# An antibody Fv against acyl carrier protein, mutant by mutant

The target was acyl carrier protein from Lactococcus lactis subsp. cremoris: MAVFEKVQDIIVDELGKEKEEVTLETSFEELDADSLDLFQIINDIEDEFDVEVDTEADMKTVADLVKYVENNK

The starting Fv was: VH: QITLKESGPTLVKPTQTLTLTCTVSGFSLTEYQVHWIRQPPGKALEWLGVITDKGRTRYNAAFMSRLTITKDNSKNQVVLTMNNMDPVDTATYYCARVEGPIMSFAYWGQGTLVTVSS VL: DIQMTQSPSSLSASVGDRVTITCKASQDIKSYLAWYQQKPGKAPKLLIYDATSRATGVPDRFSGSGYGTDFTFTISSLQPEDIATYFCQQFNGTSFTFGQGTKLEIK

Backbone model:
Amino acid sequence: MAVFEKVQDIIVDELGKEKEEVTLETSFEELDADSLDLFQIINDIEDEFDVEVDTEADMKTVADLVKYVENNK
Amino acid sequence: QITLKESGPTLVKPTQTLTLTCTVSGFSLTEYQVHWIRQPPGKALEWLGVITDKGRTRYNAAFMSRLTITKDNSKNQVVLTMNNMDPVDTATYYCARVEGPIMSFAYWGQGTLVTVSS
Amino acid sequence: DIQMTQSPSSLSASVGDRVTITCKASQDIKSYLAWYQQKPGKAPKLLIYDATSRATGVPDRFSGSGYGTDFTFTISSLQPEDIATYFCQQFNGTSFTFGQGTKLEIK
Repeated sequence: MAVFEKVQDIIVDELGKEKEEVTLETSFEELDADSLDLFQIINDIEDEFDVEVDTEADMKTVADLVKYVENNK
Repeated sequence: QITLKESGPTLVKPTQTLTLTCTVSGFSLTEYQVHWIRQPPGKALEWLGVITDKGRTRYNAAFMSRLTITKDNSKNQVVLTMNNMDPVDTATYYCARVEGPIMSFAYWGQGTLVTVSS
Repeated sequence: DIQMTQSPSSLSASVGDRVTITCKASQDIKSYLAWYQQKPGKAPKLLIYDATSRATGVPDRFSGSGYGTDFTFTISSLQPEDIATYFCQQFNGTSFTFGQGTKLEIK
């Protein structure tokens, strides 16, 4: 499964959104994610891909997160 | 300067409802989450819950049936309501803020001791 | 919920001693652990976040280490002003849990 598709599934599960709402261009602000939501998504990403995401990284979009995972896995 | 300050009654009778207000300054409630944490005398801190920057709440499962957190962004106030108080709820109650995406409490109010007794 | 077991529960040491306090989590919490200092009648003060990072203004005699379930907090050379209770705190996505604390006294 491609990195984007796994990331999309995590976001859909955590936020209760539809897959169609979550694209690479989608921002976490557009998804109405709060700071706790984002922490939970990142924590699930770390578990799924066995990566460590810098807690001080500034990630605004789904693409930012996918790029991070691709560069660090 | 970032400050948080708890206010409300210091003595509550069993079965009554506790209402505490956290007044904040130096930051916006639309940008930061605020937590309520208590400490029974001589015991560990207990996390009660959070209201997030978007106004969503999460509560400790042990308290969620009795606990409500609300806020008024324009008044810089976060309000804790806890129903059916019992003497075991005697504690110092704190409001606290995390530092950015780090889930550690960098800013605390001074705390307020609430005693629950007849 | 994740339980935090802190040891020792109390500790007496001399000025200049190296002090070590441990916390053990009941489940893997990665590096999501903080250490606090609390003096009587005061709110806790954050010392260490993300297991190893010192908060702003915290002296370098305070340090943290560990990953997963076993974490250590160290004061390299105890000072008189370090009399306090110290606790750890975790968050791994669900709720916040605190250790029961270690009361540190100067003998």

Numbering runs sequentially along each chain, without an antibody scheme. HC and LC mark the binder's heavy and light chains, and residues without a prefix belong to the target.

The site centred on a helix running from Ser35 to Asp47, with hydrophobic Leu36 and Phe39 exposed and acidic residues at both ends. CDR-H2 faced Glu29, Asp32, Asp34 and Asp37 at one end, CDR-L1 faced Glu46 and Asp47 at the other, and the CDR3 loops covered the middle. All structures and binding outcomes here were computed, and none was measured.

## 1. LC S31K

LC Ser31, in CDR-L1, only grazed Glu52. Replacing it with lysine greatly improved predicted binding over the starting design.

The lysine lay against Glu52, formed a salt bridge with it, and hydrogen-bonded to Thr55 and the Val53 backbone. HC Ile102 also gained contact with Thr55, and LC Tyr32 settled against Glu46. A long cationic side chain apparently reached an acidic loop that serine was too short to engage. This mutant became the incumbent.

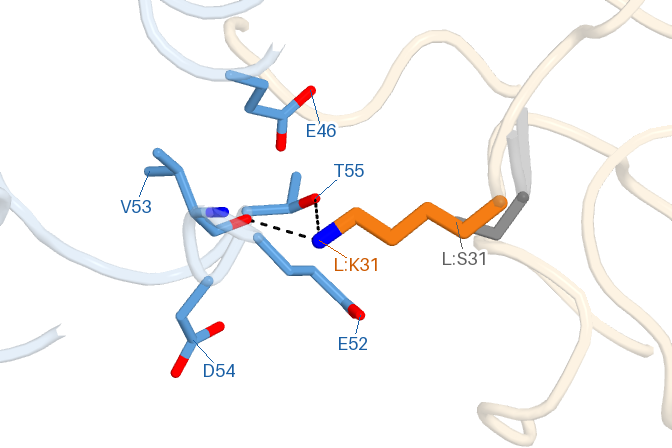
LC S31K, with the old side chain gray, the new one orange, and target residues including Glu52, Val53 and Thr55 blue. Here and below, any dashes link polar atoms that lie close in one sampled model; the description keeps to bonds found in a majority of the models.

## 2. HC T52H/LC F91W

HC Thr52 hydrogen-bonded to Asp34 and touched Leu36, while LC Phe91 rested on Leu36 and Phe39. With both enlarged, the predicted binding outlook was strongly negative.

Both new rings kept their packing partners, but the hydrogen bond to Asp34 disappeared, as did those from the CDR-L3 backbone to Gln40 and Asn43. Extra bulk may have disturbed the fit, though neither mutation could be blamed individually.

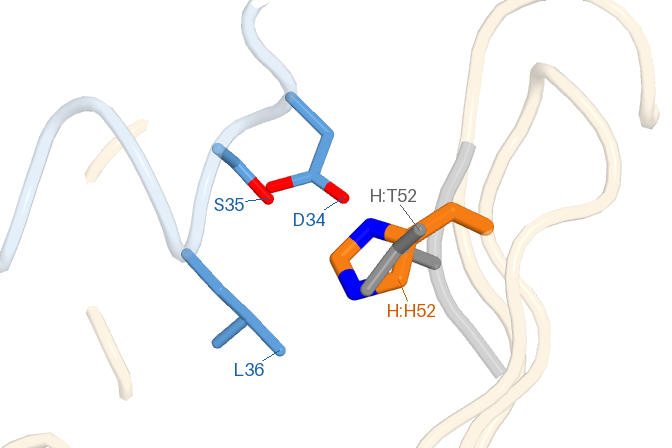
HC T52H beside Asp34, Ser35 and Leu36.

## 3. HC T52N

The binder was next altered at HC Thr52 alone, putting asparagine beside Asp34 and Leu36. Its modelled grip stayed about as it was.

Asparagine kept the Asp34 hydrogen bond but left Leu36. HC Arg58 gained a salt bridge to Asp34, while LC Asn92 lost its backbone bond to Asn43. A compact polar partner for Asp34 seemed sufficient, and the incumbent kept threonine.

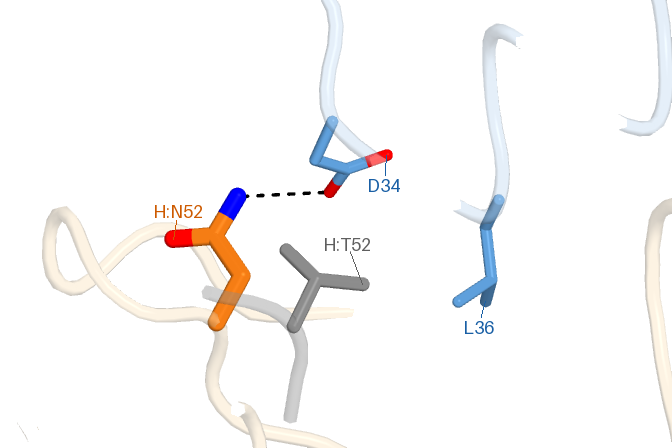
HC T52N with Asp34 and Leu36.

## 4. HC I102T

HC Ile102, in CDR-H3, leaned on Thr55. The expected effect of threonine on affinity was negligible.

Threonine, also beta-branched, made the same contact, suggesting that this spot did not need a fully hydrophobic residue. The backbone bond from LC Gly93 to Gln40 was lost, and the mutation was not kept.

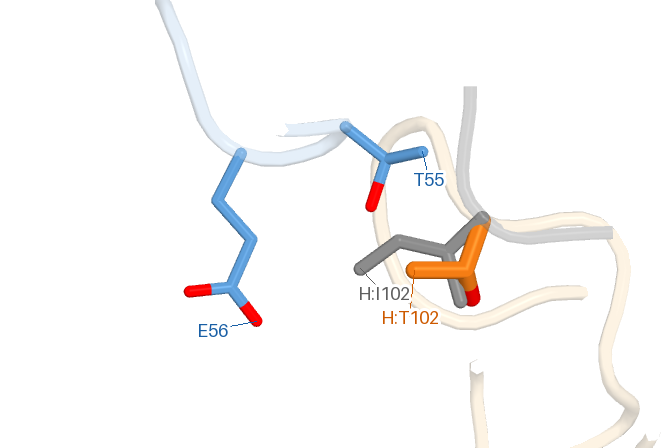
HC I102T near Thr55 and Glu56.

## 5. HC R56S/R58H

HC Arg56 formed salt bridges with Asp32, Asp34 and Asp37 and bonded to the Asp32 backbone, while HC Arg58 lay against Leu36. The computed verdict on the double mutant was an equivalent binder.

Histidine still met Leu36, but serine merely brushed Asp34. Those impressive-looking salt bridges may have contributed little net energy, as often happens when surface ion pairs compete with water. The incumbent stood.

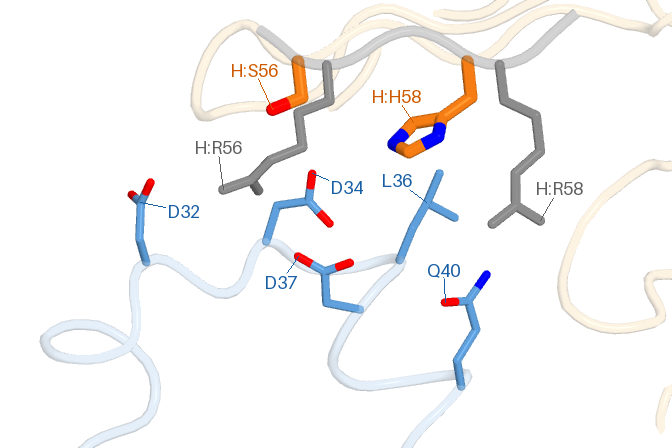
HC R56S/R58H with Asp32, Asp34, Leu36 and Asp37.

## 6. HC P101L

HC Pro101, in CDR-H3, touched Thr55. The predicted consequence of changing it to leucine was stronger binding.

Leucine instead engaged Ser35, Leu38 and Phe39 on the central helix. HC Ile102 shifted from Thr55 to Glu56, LC Tyr32 picked up Thr55, and LC Lys31 lost its hydrogen bond there. Better coverage of the helix's hydrophobic face probably explained the gain. The mutation joined LC S31K in the incumbent.

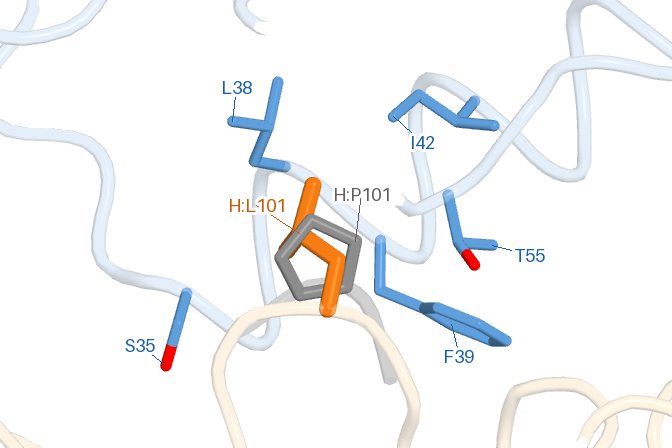
HC P101L with Ser35, Leu38, Phe39 and Thr55.

## 7. LC Y32N

LC Tyr32 spanned Phe39, Glu46 and Thr55 and hydrogen-bonded to Glu46. Asparagine here reduced predicted binding relative to the incumbent.

Only its Phe39 contact survived, and HC Ile102 came away from Glu56. Asparagine can form hydrogen bonds, but presumably lacked the reach and broad surface to serve the hydrophobic patch and its polar rim together. Tyrosine stayed.

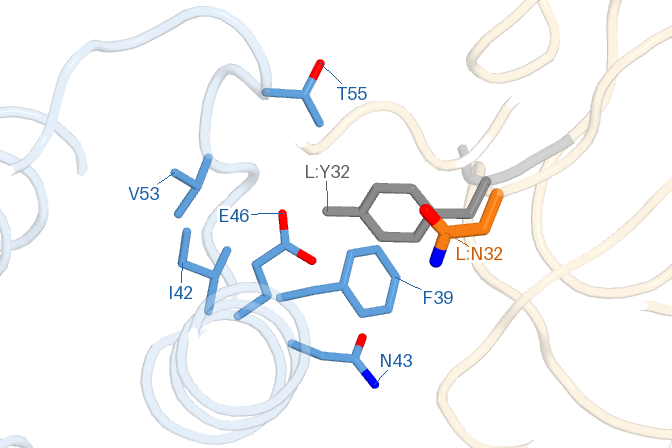
LC Y32N with Phe39, Glu46 and Thr55.

## 8. LC N92D

LC Asn92, in CDR-L3, bonded to Asn43 through its own backbone. With aspartate, the modelled binding outlook was neutral.

Aspartate made only glancing contact with Asn43, and HC Gln33 lost touch with Leu36. As in mutant 3, the backbone bond looked dispensable. The incumbent was unchanged.

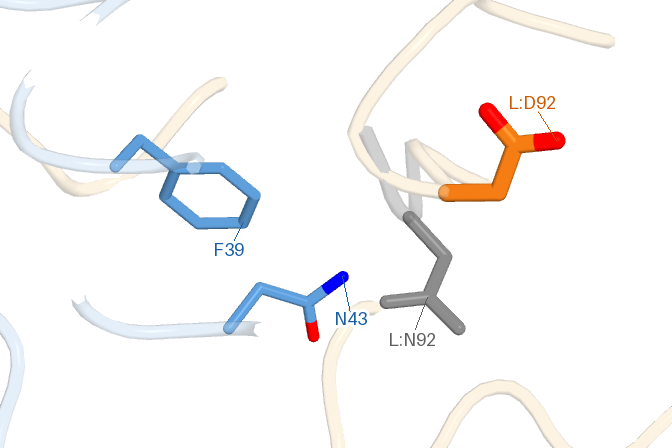
LC N92D near Phe39 and Asn43.

## 9. HC L101V/LC F91I

This mutant shrank both HC Leu101, which covered Ser35, Leu38 and Phe39, and LC Phe91, which covered Leu36 and Phe39. The predicted grip was loosened severely.

Valine touched only Thr55, as proline had, and isoleucine held Phe39 but lost Leu36. The smaller, beta-branched pair probably left the hydrophobic centre underfilled, although the cost could not be divided between them. Neither was kept.

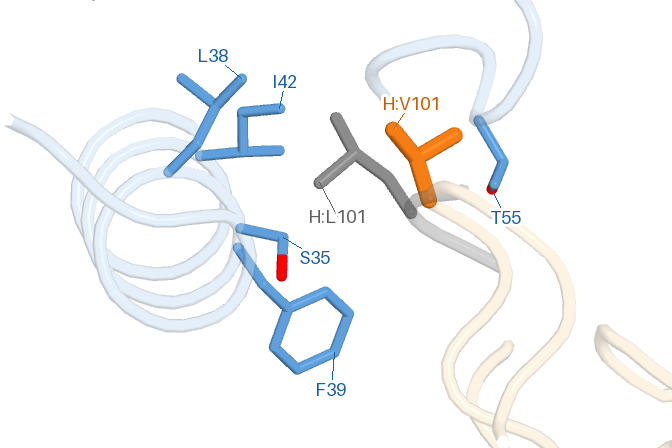
HC L101V with Ser35, Leu38, Phe39 and Thr55.

## 10. HC R56K/LC Y32L

HC Arg56 paired with Asp32, Asp34 and Asp37, and LC Tyr32 met Phe39, Glu46 and Thr55. The computed effect of replacing both was highly detrimental to affinity.

Lysine retained Asp37 and the Asp32 backbone, while leucine retained only Phe39. Nearby, LC Lys30 lost its packing against Glu46 and its bond to the Asn43 backbone. Mutants 5 and 7 made tyrosine loss the likelier cause, though this pair did not isolate it. The incumbent held.

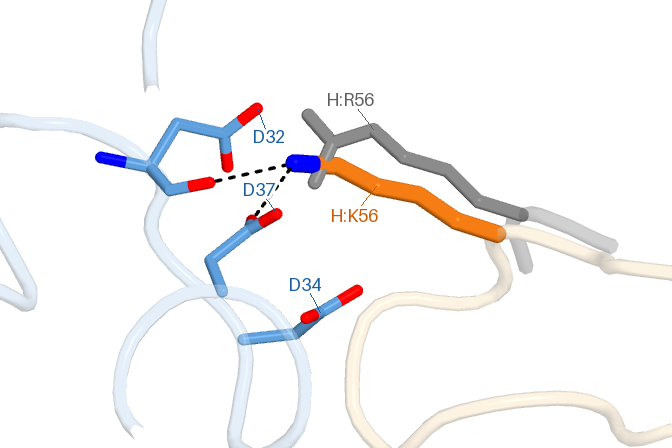
HC R56K with Asp32, Asp34 and Asp37.

## 11. HC D53R

HC Asp53 sat against Asp34 and hydrogen-bonded to both the backbone and side chain of Ser35. The predicted verdict on arginine was an impaired binder.

Arginine reached Glu29 for a salt bridge and bonded to the Ala33 backbone, abandoning Ser35. HC Thr52 also lost its Asp34 hydrogen bond and Leu36 contact. A carboxylate suits the free amide groups at a helix's start, and that local fit probably outweighed the target's overall negative charge. The mutation was dropped.

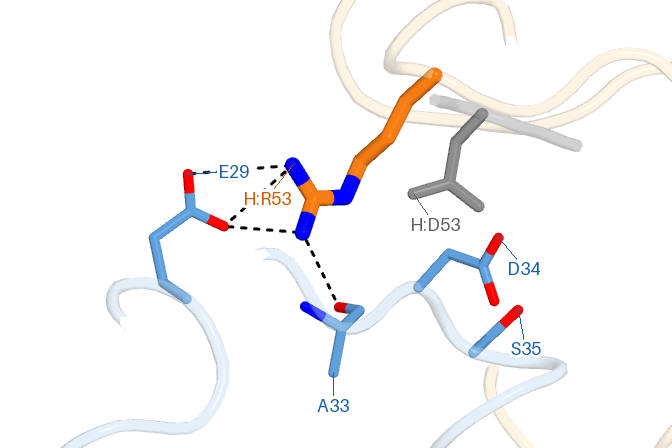
HC D53R with Glu29, Ala33, Asp34 and Ser35.

## 12. LC G93K

In the incumbent, LC Gly93 lightly brushed Phe39 and Gln40. The expected consequence of lysine was preserved binding.

It formed a salt bridge with Asp44, lay along Asn43 and made a backbone hydrogen bond to Gln40. The added contacts did not explain the flat result, although ordering a flexible lysine may have offset them. Glycine was retained.

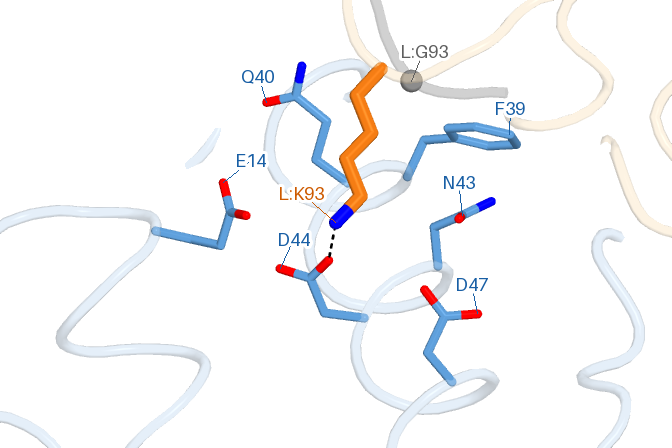
LC G93K with Phe39, Gln40, Asn43 and Asp44.

## 13. HC Q33G/D53E

HC Gln33, in CDR-H1, touched Leu36, and HC Asp53 held Ser35 beside Asp34. Together, glycine and glutamate improved predicted binding over the incumbent.

Glycine made no stable target contact, glutamate reproduced aspartate's interactions, and HC Met103 gained contact with Ser35. Removing one side chain while lengthening the other may have let the helix seat better, but neither could be credited alone. Both were carried forward.

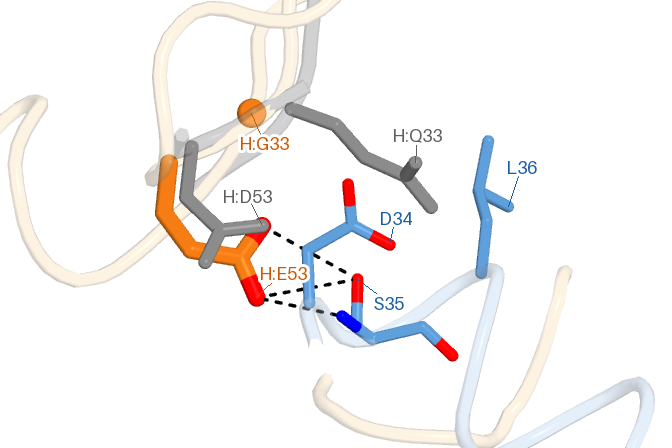
HC Q33G/D53E with Asp34, Ser35 and Leu36.

## 14. HC E53R

HC Glu53 now supplied the Ser35 hydrogen bonds and touched Asp34. With arginine in this background, the computed binding outlook was sharply negative.

Arginine again turned to Glu29 and Ala33, and HC Thr52 and HC Lys54 lost interactions with Asp34. The repetition supported the idea that Ser35 needed an acceptor at this position. Glutamate stayed.

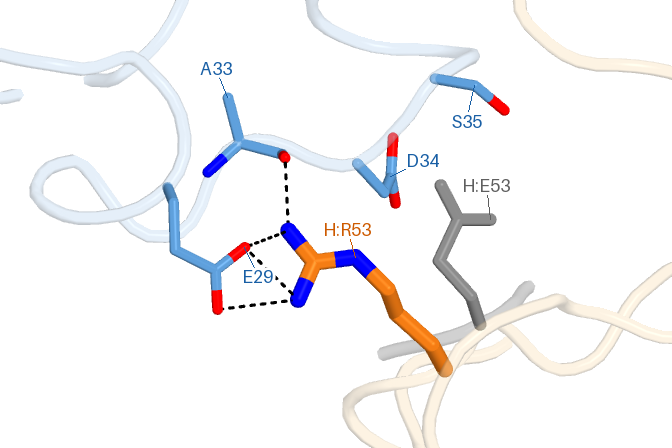
HC E53R with Glu29, Ala33, Asp34 and Ser35.

## 15. LC L33F

The binder was altered at LC Leu33, a CDR-L1 residue with no persistent target contact. Its predicted grip was essentially unchanged.

Phenylalanine did not engage the target either. HC Glu53 drew against Ser35 while LC Tyr32 left Thr55, indirect shifts that apparently mattered little. The mutation was not adopted.

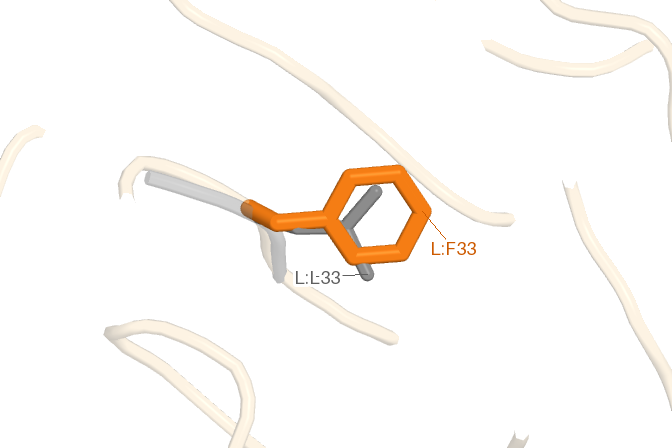
LC L33F, with no target residue near enough to draw.

## What this target wants from a binder

The best design was mutant 13, carrying HC Q33G/D53E/P101L and LC S31K. It was predicted to bind far better than the start, with a confidently modelled interface.

Its sequence was: VH: QITLKESGPTLVKPTQTLTLTCTVSGFSLTEYGVHWIRQPPGKALEWLGVITEKGRTRYNAAFMSRLTITKDNSKNQVVLTMNNMDPVDTATYYCARVEGLIMSFAYWGQGTLVTVSS VL: DIQMTQSPSSLSASVGDRVTITCKASQDIKKYLAWYQQKPGKAPKLLIYDATSRATGVPDRFSGSGYGTDFTFTISSLQPEDIATYFCQQFNGTSFTFGQGTKLEIK

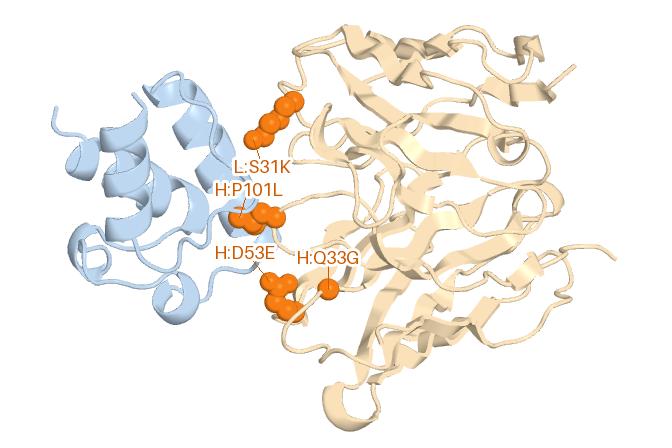
The final complex, with the target pale blue, the binder pale orange, and side chains that differ from the start as orange spheres.

The predictions favored full hydrophobic coverage of Leu36, Leu38 and Phe39, provided by leucine at HC 101 alongside HC Met103 and LC Phe91. On one flank they favored lysine at LC 31, long enough to reach Glu52, and tyrosine at LC 32, linking Phe39 to Glu46. On the other they favored a carboxylate at HC 53 to accept hydrogen bonds from Ser35, with the best result from glutamate paired with glycine at HC 33.

They disfavored arginine at HC 53, smaller replacements for LC Tyr32, shrinking HC 101 and LC 91 together, and enlarging HC 52 and LC 91 together. Salt bridges lost at HC 56 or gained at LC 93 came with little change. Even on this acidic target, positive charge improved predicted binding only where it suited the local structure.